# Fitting a minibinder to TPD1 protein homolog 1

The binder covers a surface of Arabidopsis thaliana TPD1 protein homolog 1 that has two parts: a helical stretch mixing charged and nonpolar side chains, and a face of strands bordered by loops. The binder itself has 75 residues and three helices.

Target sequence: NDFEGSNDRRSIALKARSFVSINENRTALSRKLLLSPDIGDGTNRIGQDCSKDDIVLFQGSTNPLPSGVPSYTVEIFNSCVSDCNIAEIHVSCGWFSSVRLVNPRVFRRLDYDDCLVNDGQPLGPGQSLSFQYANSFSYPLSVASVSCF

Starting binder sequence: SEEEEELKEIERLMQRLMDEFQYAIENGSSEKVIKFLKNRVLRIANAVEKGMSYEQLIEMNKIFSKKLKKILKSQ

Predicted starting complex, target first:
């Protein structure tokens, strides 16, 4: 039942997004009152807990291309909740290549084992981006360096 | 089928993540924790929709769990 399987994943994802929206709206005022502006301000120029470990990189296989070439989804997420924008994100990527075009503003190889995320532009707290690539094998991608702001 | 069993596992995982988010709201967790749990639900939901396997989703959740521990210690 291939059609049902694909729709089931979409249904699961839509349920989760709806659930978040409903619960977020119920507590929006309480959250606004709980925010503490300027706490810890000025004592940490790099930002508390800001490092390359705050960029979370996930990779997993997805449905292959119609040609049968394996396909992979990569998600890159800034796990900071506040107070850190992370730019100049470089990923260790070997000789990364893809038969499926990857938007070079999102992810591109600069040199051997050095790929640039988001064209060097910052990901703000909680922001993410994703792309898909295709190759006969997956690359062991890992965050190599970042610049915190 | 094997695909059907995987979908049931994925559904159970997503439900658990949604329940943890709701529990945090109901029990007055900090805004940082609630925002983090929200982002986890949304990011893993996106990965589900893009076809990531259950095993990969579990690894993704493991990384989020490590980050959550860090946030809890910093508060």
């Amino acid at each position: 039942n291939d059609f049902e399987g694909s729709n089931d994943r979409r249904s699961i994802a839509l349920k989760a997004r709806s659930f978040v929206s409903i619960n977020e709206n119920r507590t929006a005022l309480s959250r606004k009152l709980l925010l503490s502006p300027d706490i810890g301000d000025g004592t940490n120029r790099i930002g508390q807990d800001c490092s390359k470990d705050d960029i979370v990189l996930f990779q997993g296989s997805t449905n292959p291309l119609p040609s049968g070439v394996p396909s992979y989804t990569v998600e890159i997420f800034n796990s900071c909740v506040s107070d850190c924008n992370i730019a100049e994100i470089h990923v260790s990527c070997g000789w990364f290549s893809s038969v499926r075009l990857v938007n070079p503003r999102v992810f591109r190889r600069l040199d051997y084992d050095d790929c640039l995320v988001n064209d060097g532009q910052p990901l703000g707290p909680g922001q993410s981006l994703s792309f898909q690539y295709a190759n006969s094998f997956s690359y062991p991608l890992s965050v190599a360096s970042v610049s915190c702001f | 089928s094997e695909e059907e069993e995987e979908l049931k596992e994925i559904e159970r995982l997503m439900q658990r993540l949604m329940d943890e988010f709701q529990y945090a709201i109901e029990n007055g967790s900090s805004e940082k924790v609630i925002k983090f749990l929200k982002n986890r639900v949304l990011r893993i939901a996106n990965a589900v929709e893009k076809g990531m396997s259950y095993e990969q989703l579990i690894e993704m959740n493991k990384i989020f769990s490590k980050k959550l521990k860090k946030i809890l210690k910093s508060q």

All structures and shifts in binding described here are computational predictions, not observations. Each variant is made from, and compared with, the best design so far, called the baseline.

## The binder's helices across the target's surface

Q: What happens with L7I in binder helix 1 and R43A in helix 2?

A: Computed binding stays about level, and the baseline stands. Ile7 keeps leucine's contact with target Asp8 and adds Arg9. Ala43 still touches target Phe77 but gives up arginine's salt bridge to Glu75 and hydrogen bond to Ser128. Those bonds may contribute little, or gains along helix 1 may offset their loss.

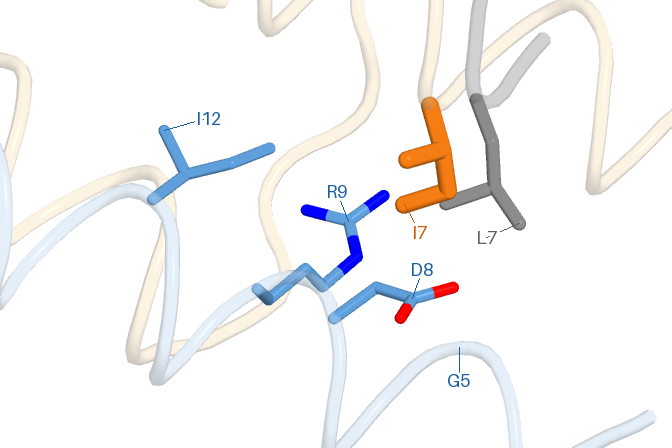
L7I beside target Asp8 and Arg9, with the old side chain gray, the new one orange and target residues blue. In every panel, a dashed line is a polar contact in that particular model; a bond that most other predictions lack is treated as absent in the text.

Q: How does the binder fare with N46K in helix 2 and I63V in helix 3?

A: The modelled interface deteriorates, so the pair is dropped. Asn46 hydrogen-bonds to target Arg17, whereas Lys46 only grazes target Glu75 and Ser128. The shorter Val63 holds target Val56 but loses Phe58. Either loss could matter, and this variant cannot separate them.

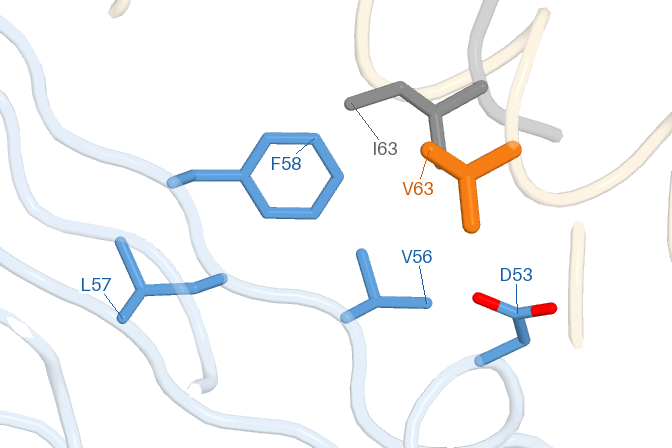
I63V with target Val56 and Phe58.

Q: What if two charged residues in helix 2 turn nonpolar, through E31I and K32M?

A: There is little difference in computed binding, and neither change is kept. Glu31 only brushes target Arg31, while Ile31 rests against target Lys32 and Ser36. The binder's Met32 retains target Val81 and adds Ser82. Elsewhere, binder Phe21 and Ile25 exchange target Asn23 for Leu29, so new contacts come with losses.

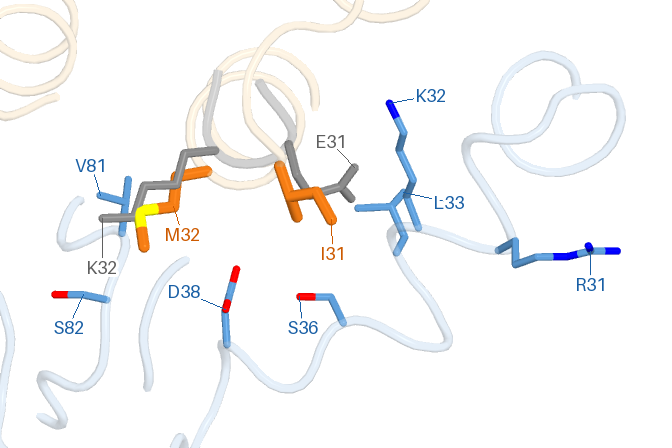
E31I and K32M among target Arg31, Lys32, Ser36, Val81 and Ser82.

Q: What comes of pairing I63V with K50L, at the end of helix 2?

A: Computed binding goes up slightly, and both changes enter the baseline. Lys50 lies against target Thr73 and hydrogen-bonds to Ser130, while Leu50 hardly reaches that serine. Val63 this time keeps both target Val56 and Phe58. The contacts do not explain the gain, and neither change can claim it alone.

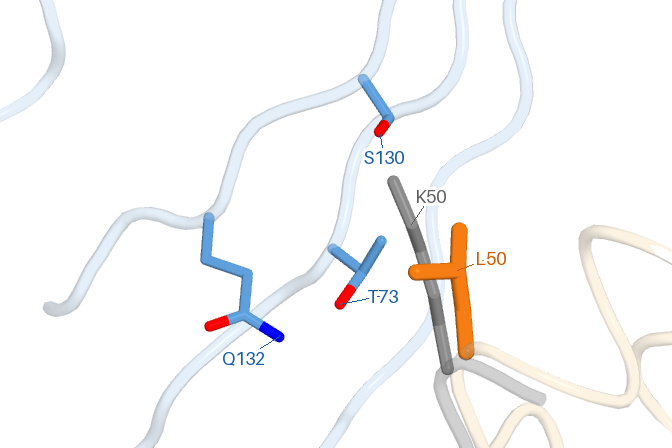
K50L near target Thr73, Ser130 and Gln132.

## Side chains of helices 1 and 3

Q: What does Q22T do in helix 1?

A: It leaves the modelled interface about as good as before, so Gln22 stays. Threonine preserves the contact with target Phe19 and adds Asn23. The neighboring binder residue Phe21 loses its own contact with Phe19, which may cancel any benefit.

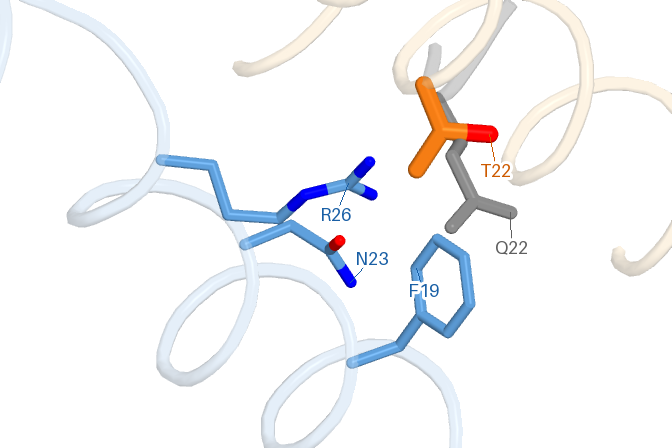
Q22T facing target Phe19, Asn23 and Arg26.

Q: And M18I, one turn earlier on that helix?

A: Computed binding again holds steady, and the baseline keeps methionine. The long, flexible Met18 spans target Lys15, Ala16 and Phe19, whereas the shorter, branched isoleucine reaches only the last two. Packing against Lys15 from this position therefore seems dispensable.

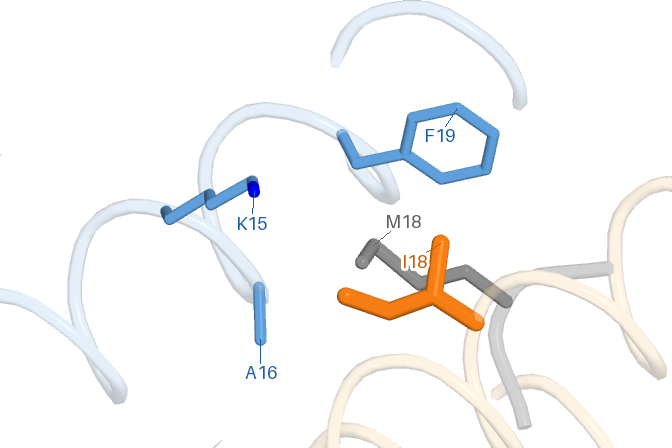
M18I against target Lys15, Ala16 and Phe19.

Q: What is the effect of L7E, which puts an acid near the start of helix 1?

A: The modelled interface neither improves nor deteriorates appreciably, and Leu7 remains. Glu7 still touches target Asp8 and adds Gly5, but it brings a negative charge close to the aspartate's. Repulsion and added contact may balance, or both may be weak.

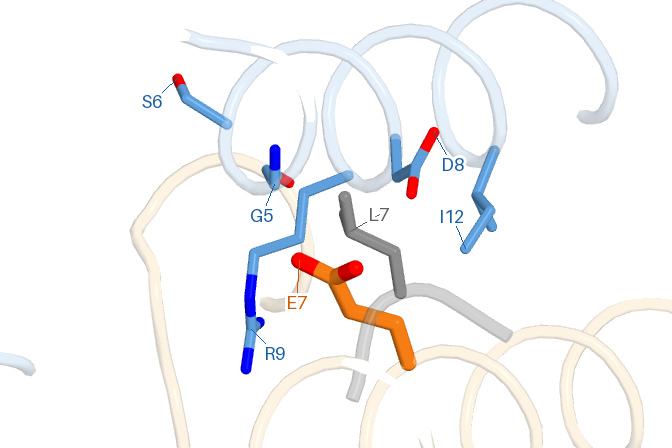
L7E near target Gly5, Asp8 and Arg9.

Q: How about an acid in helix 3, with Q56E?

A: Computed binding is essentially unchanged, and the change is set aside. Like glutamine, Glu56 sits against target Gly60, and it also contacts Ser61 and hydrogen-bonds to its backbone. A polar group must give up water to make such a bond, which may be why no net gain appears.

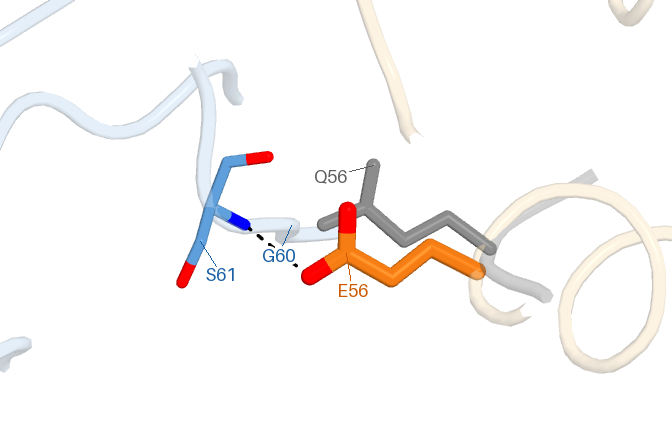
Q56E beside target Gly60 and Ser61.

Q: What follows when M18W enlarges one helix 1 side chain and Q22S shrinks another?

A: Computed binding probably goes down, and the baseline is retained. Trp18 touches target Phe19 but loses methionine's contacts with Lys15 and Ala16. Ser22 leaves Phe19 and hydrogen-bonds to target Asn23. Binder Gln15 also loses its hydrogen bond to target Lys15, and binder Phe21 comes off Phe19. Looser packing around that target ring is a plausible cause, though either change could be responsible.

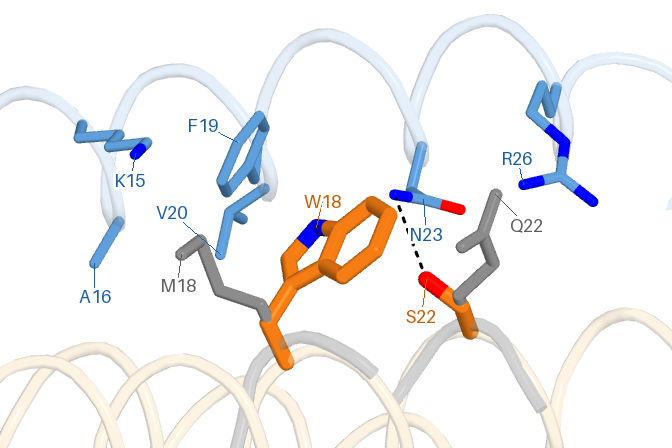
M18W and Q22S along target Lys15, Ala16, Phe19 and Asn23.

Q: What does adding a hydroxyl to a helix 1 ring, through F21Y, do?

A: The modelled interface improves slightly, and Tyr21 is carried forward. It meets the same target residues as phenylalanine: Phe19, Val20 and Asn23. No new hydrogen bond appears, and the added contact, between binder Met52 and target Gly60, is some way off. The contacts give no clear reason for this small gain.

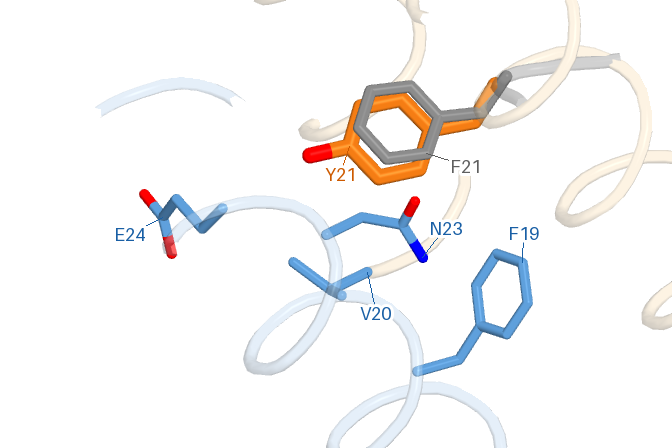
F21Y with target Phe19, Val20, Asn23 and Glu24.

## The binder's loop and the helices around it

Q: In the loop between helices 2 and 3, what does M52F do?

A: Computed binding goes up by a large margin, and Phe52 joins the baseline. Like methionine, it makes a backbone hydrogen bond to target Arg9 and lies over target Phe58, Gln59 and Gly60, but it also reaches Thr73. Glycine leaves a strand's backbone exposed, and a flat, rigid ring may cover that surface better than a flexible chain does. With no other change present, the gain belongs to this one.

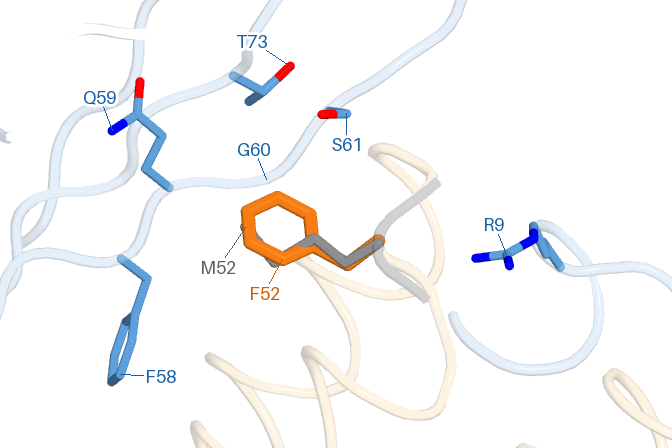
M52F among target Arg9, Phe58, Gln59, Gly60 and Thr73.

Q: Back in helix 1, how does M18Y turn out?

A: Computed binding scarcely moves, so Met18 stays. Tyr18 keeps target Phe19, hydrogen-bonds to Asn1 and Asn23, and touches Phe3, but it leaves Lys15 and Ala16. Binder Tyr21 and Gln22 lose target Phe19, and binder Gln15 loses its bond to Lys15. The new interactions appear merely to replace the old.

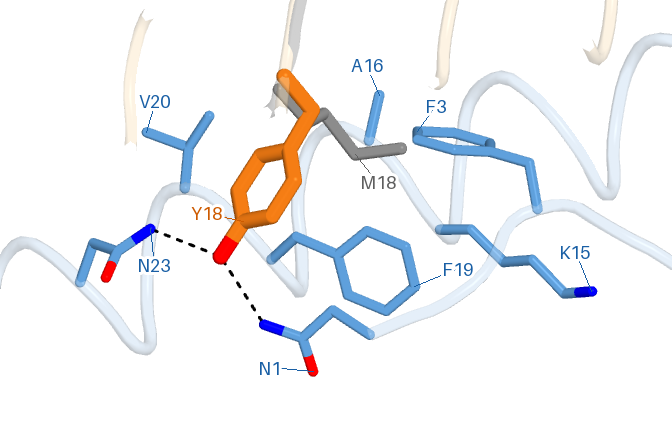
M18Y near target Asn1, Phe3, Phe19 and Asn23.

Q: What results from N39Y, in the middle of helix 2?

A: The modelled interface improves, and this variant becomes the baseline. Asn39 touches only target Phe77. Tyr39 keeps that contact, extends to target Ser79, Val81 and Gly126, and hydrogen-bonds to the backbones of Cys80 and Gly126. Tyrosine likely suits the site because its ring supplies packing while carrying a hydroxyl out to the target's backbone.

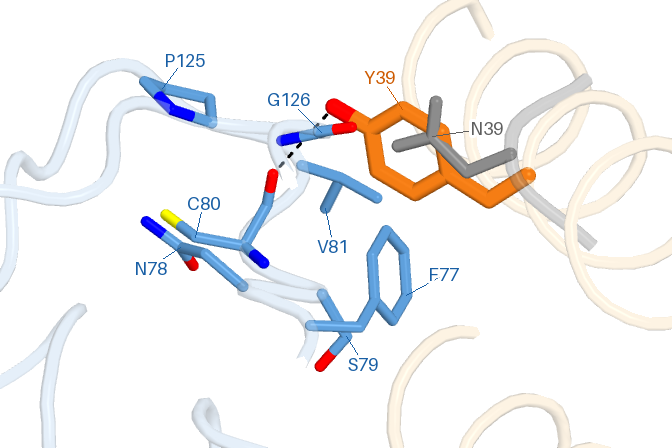
N39Y beside target Phe77, Ser79, Cys80, Val81 and Gly126.

Q: What if E31D shortens the acid near the start of helix 2?

A: No real shift in computed binding follows, and Glu31 is retained. In this baseline it forms a salt bridge with target Arg31, which Asp31 only just reaches. That bridge seems to add little, in keeping with the earlier tolerance of isoleucine here.

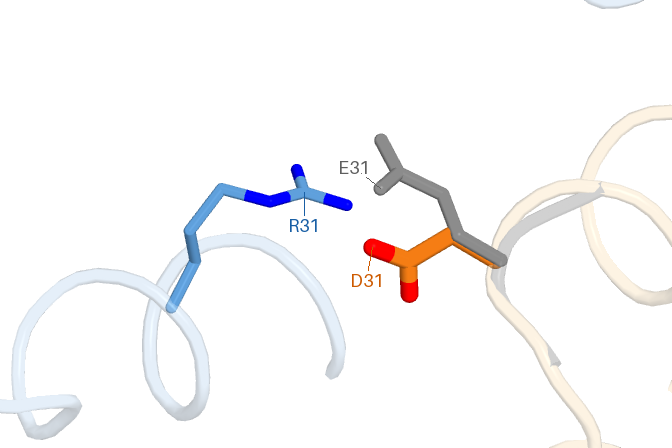
E31D opposite target Arg31.

Q: How does the design respond to F64I in helix 3?

A: The modelled interface comes out about even, and Phe64 remains. Its ring touches target Phe58 and Phe77, while isoleucine touches only the latter. Binder Tyr39 loses its bond to target Cys80, but binder Lys35 gains a salt bridge with target Asp83, so the exchanges may offset one another.

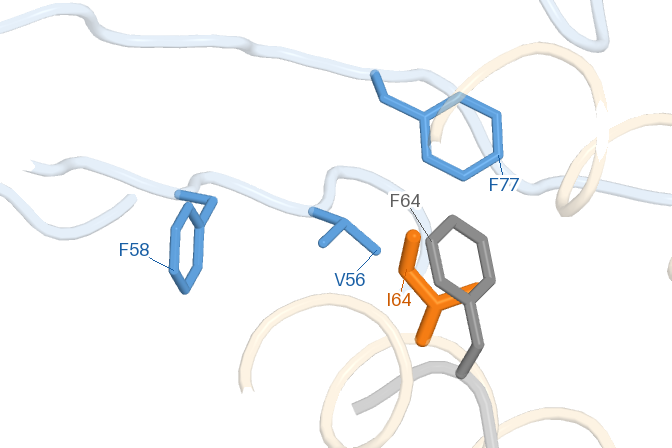
F64I with target Val56, Phe58 and Phe77.

Q: What happens when Y21M in helix 1 accompanies G51D, next to the loop's Phe52?

A: Computed binding is much the same, and neither change is adopted. Met21 keeps target Phe19 but loses Val20 and Asn23. Where Gly51 only skims target Arg9 and Ser61, Asp51 forms a salt bridge with that arginine. The bridge might compensate for the lost packing, but neither change is tested alone.

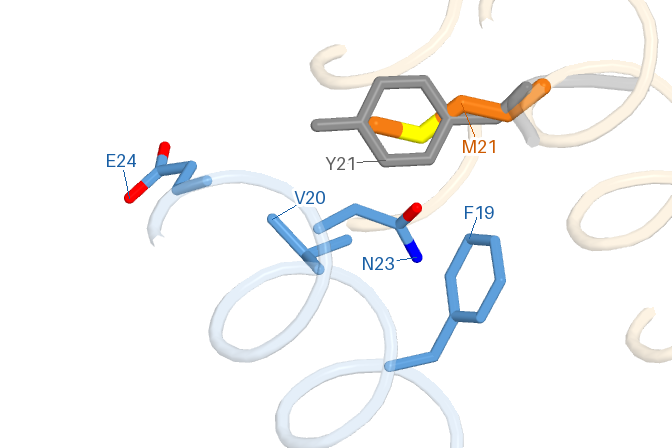
Y21M facing target Phe19, Val20 and Asn23.

## The whole interface

The best design carries F21Y, N39Y, K50L, M52F and I63V. Its computed binding is far above that of the starting binder, and its interface is predicted with confidence.

Final binder sequence: SEEEEELKEIERLMQRLMDEYQYAIENGSSEKVIKFLKYRVLRIANAVELGFSYEQLIEMNKVFSKKLKKILKSQ

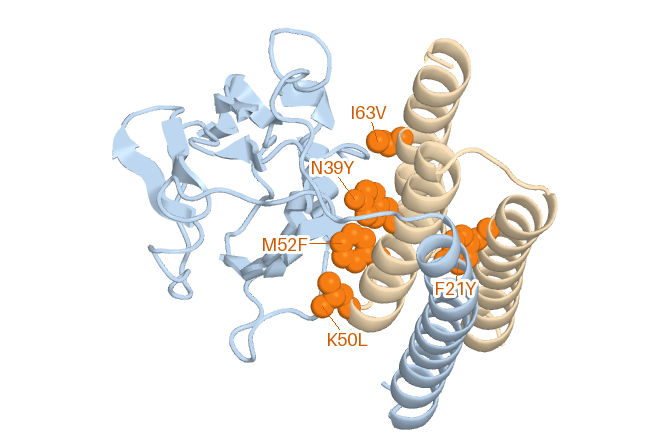
The final complex, with the target pale blue, the binder pale orange and the side chains that differ from the start as orange spheres.

On the target's strands and adjoining loops, the predictions favor aromatic side chains at two binder positions. Phenylalanine at 52 covers target Gly60 and reaches Thr73, while tyrosine at 39 combines packing near target Phe77 with hydrogen bonds to the backbone. Nonpolar residues at binder positions 60, 63 and 64 cover target Phe58, though 64 need not be aromatic. Binder Leu50 and Val63 are slightly favored as a pair.

Along the target's helical stretch, the predictions lean toward tyrosine at binder position 21, against target Phe19, Val20 and Asn23. Position 18 accepts methionine, isoleucine or tyrosine, and positions 7 and 31 are also tolerant. Salt bridges join binder Glu6, Lys38 and Glu49 to target Arg9, Glu24 and Arg17 respectively, though no variant tests their worth.

The predictions argue against N46K combined with I63V, and probably against M18W combined with Q22S. Both pairs give up an existing hydrogen bond along with packing on a target phenylalanine. Simply trading one contact for another tends to leave computed binding level, while the clearest predicted gains come from side chains that keep their existing partners and reach additional ones.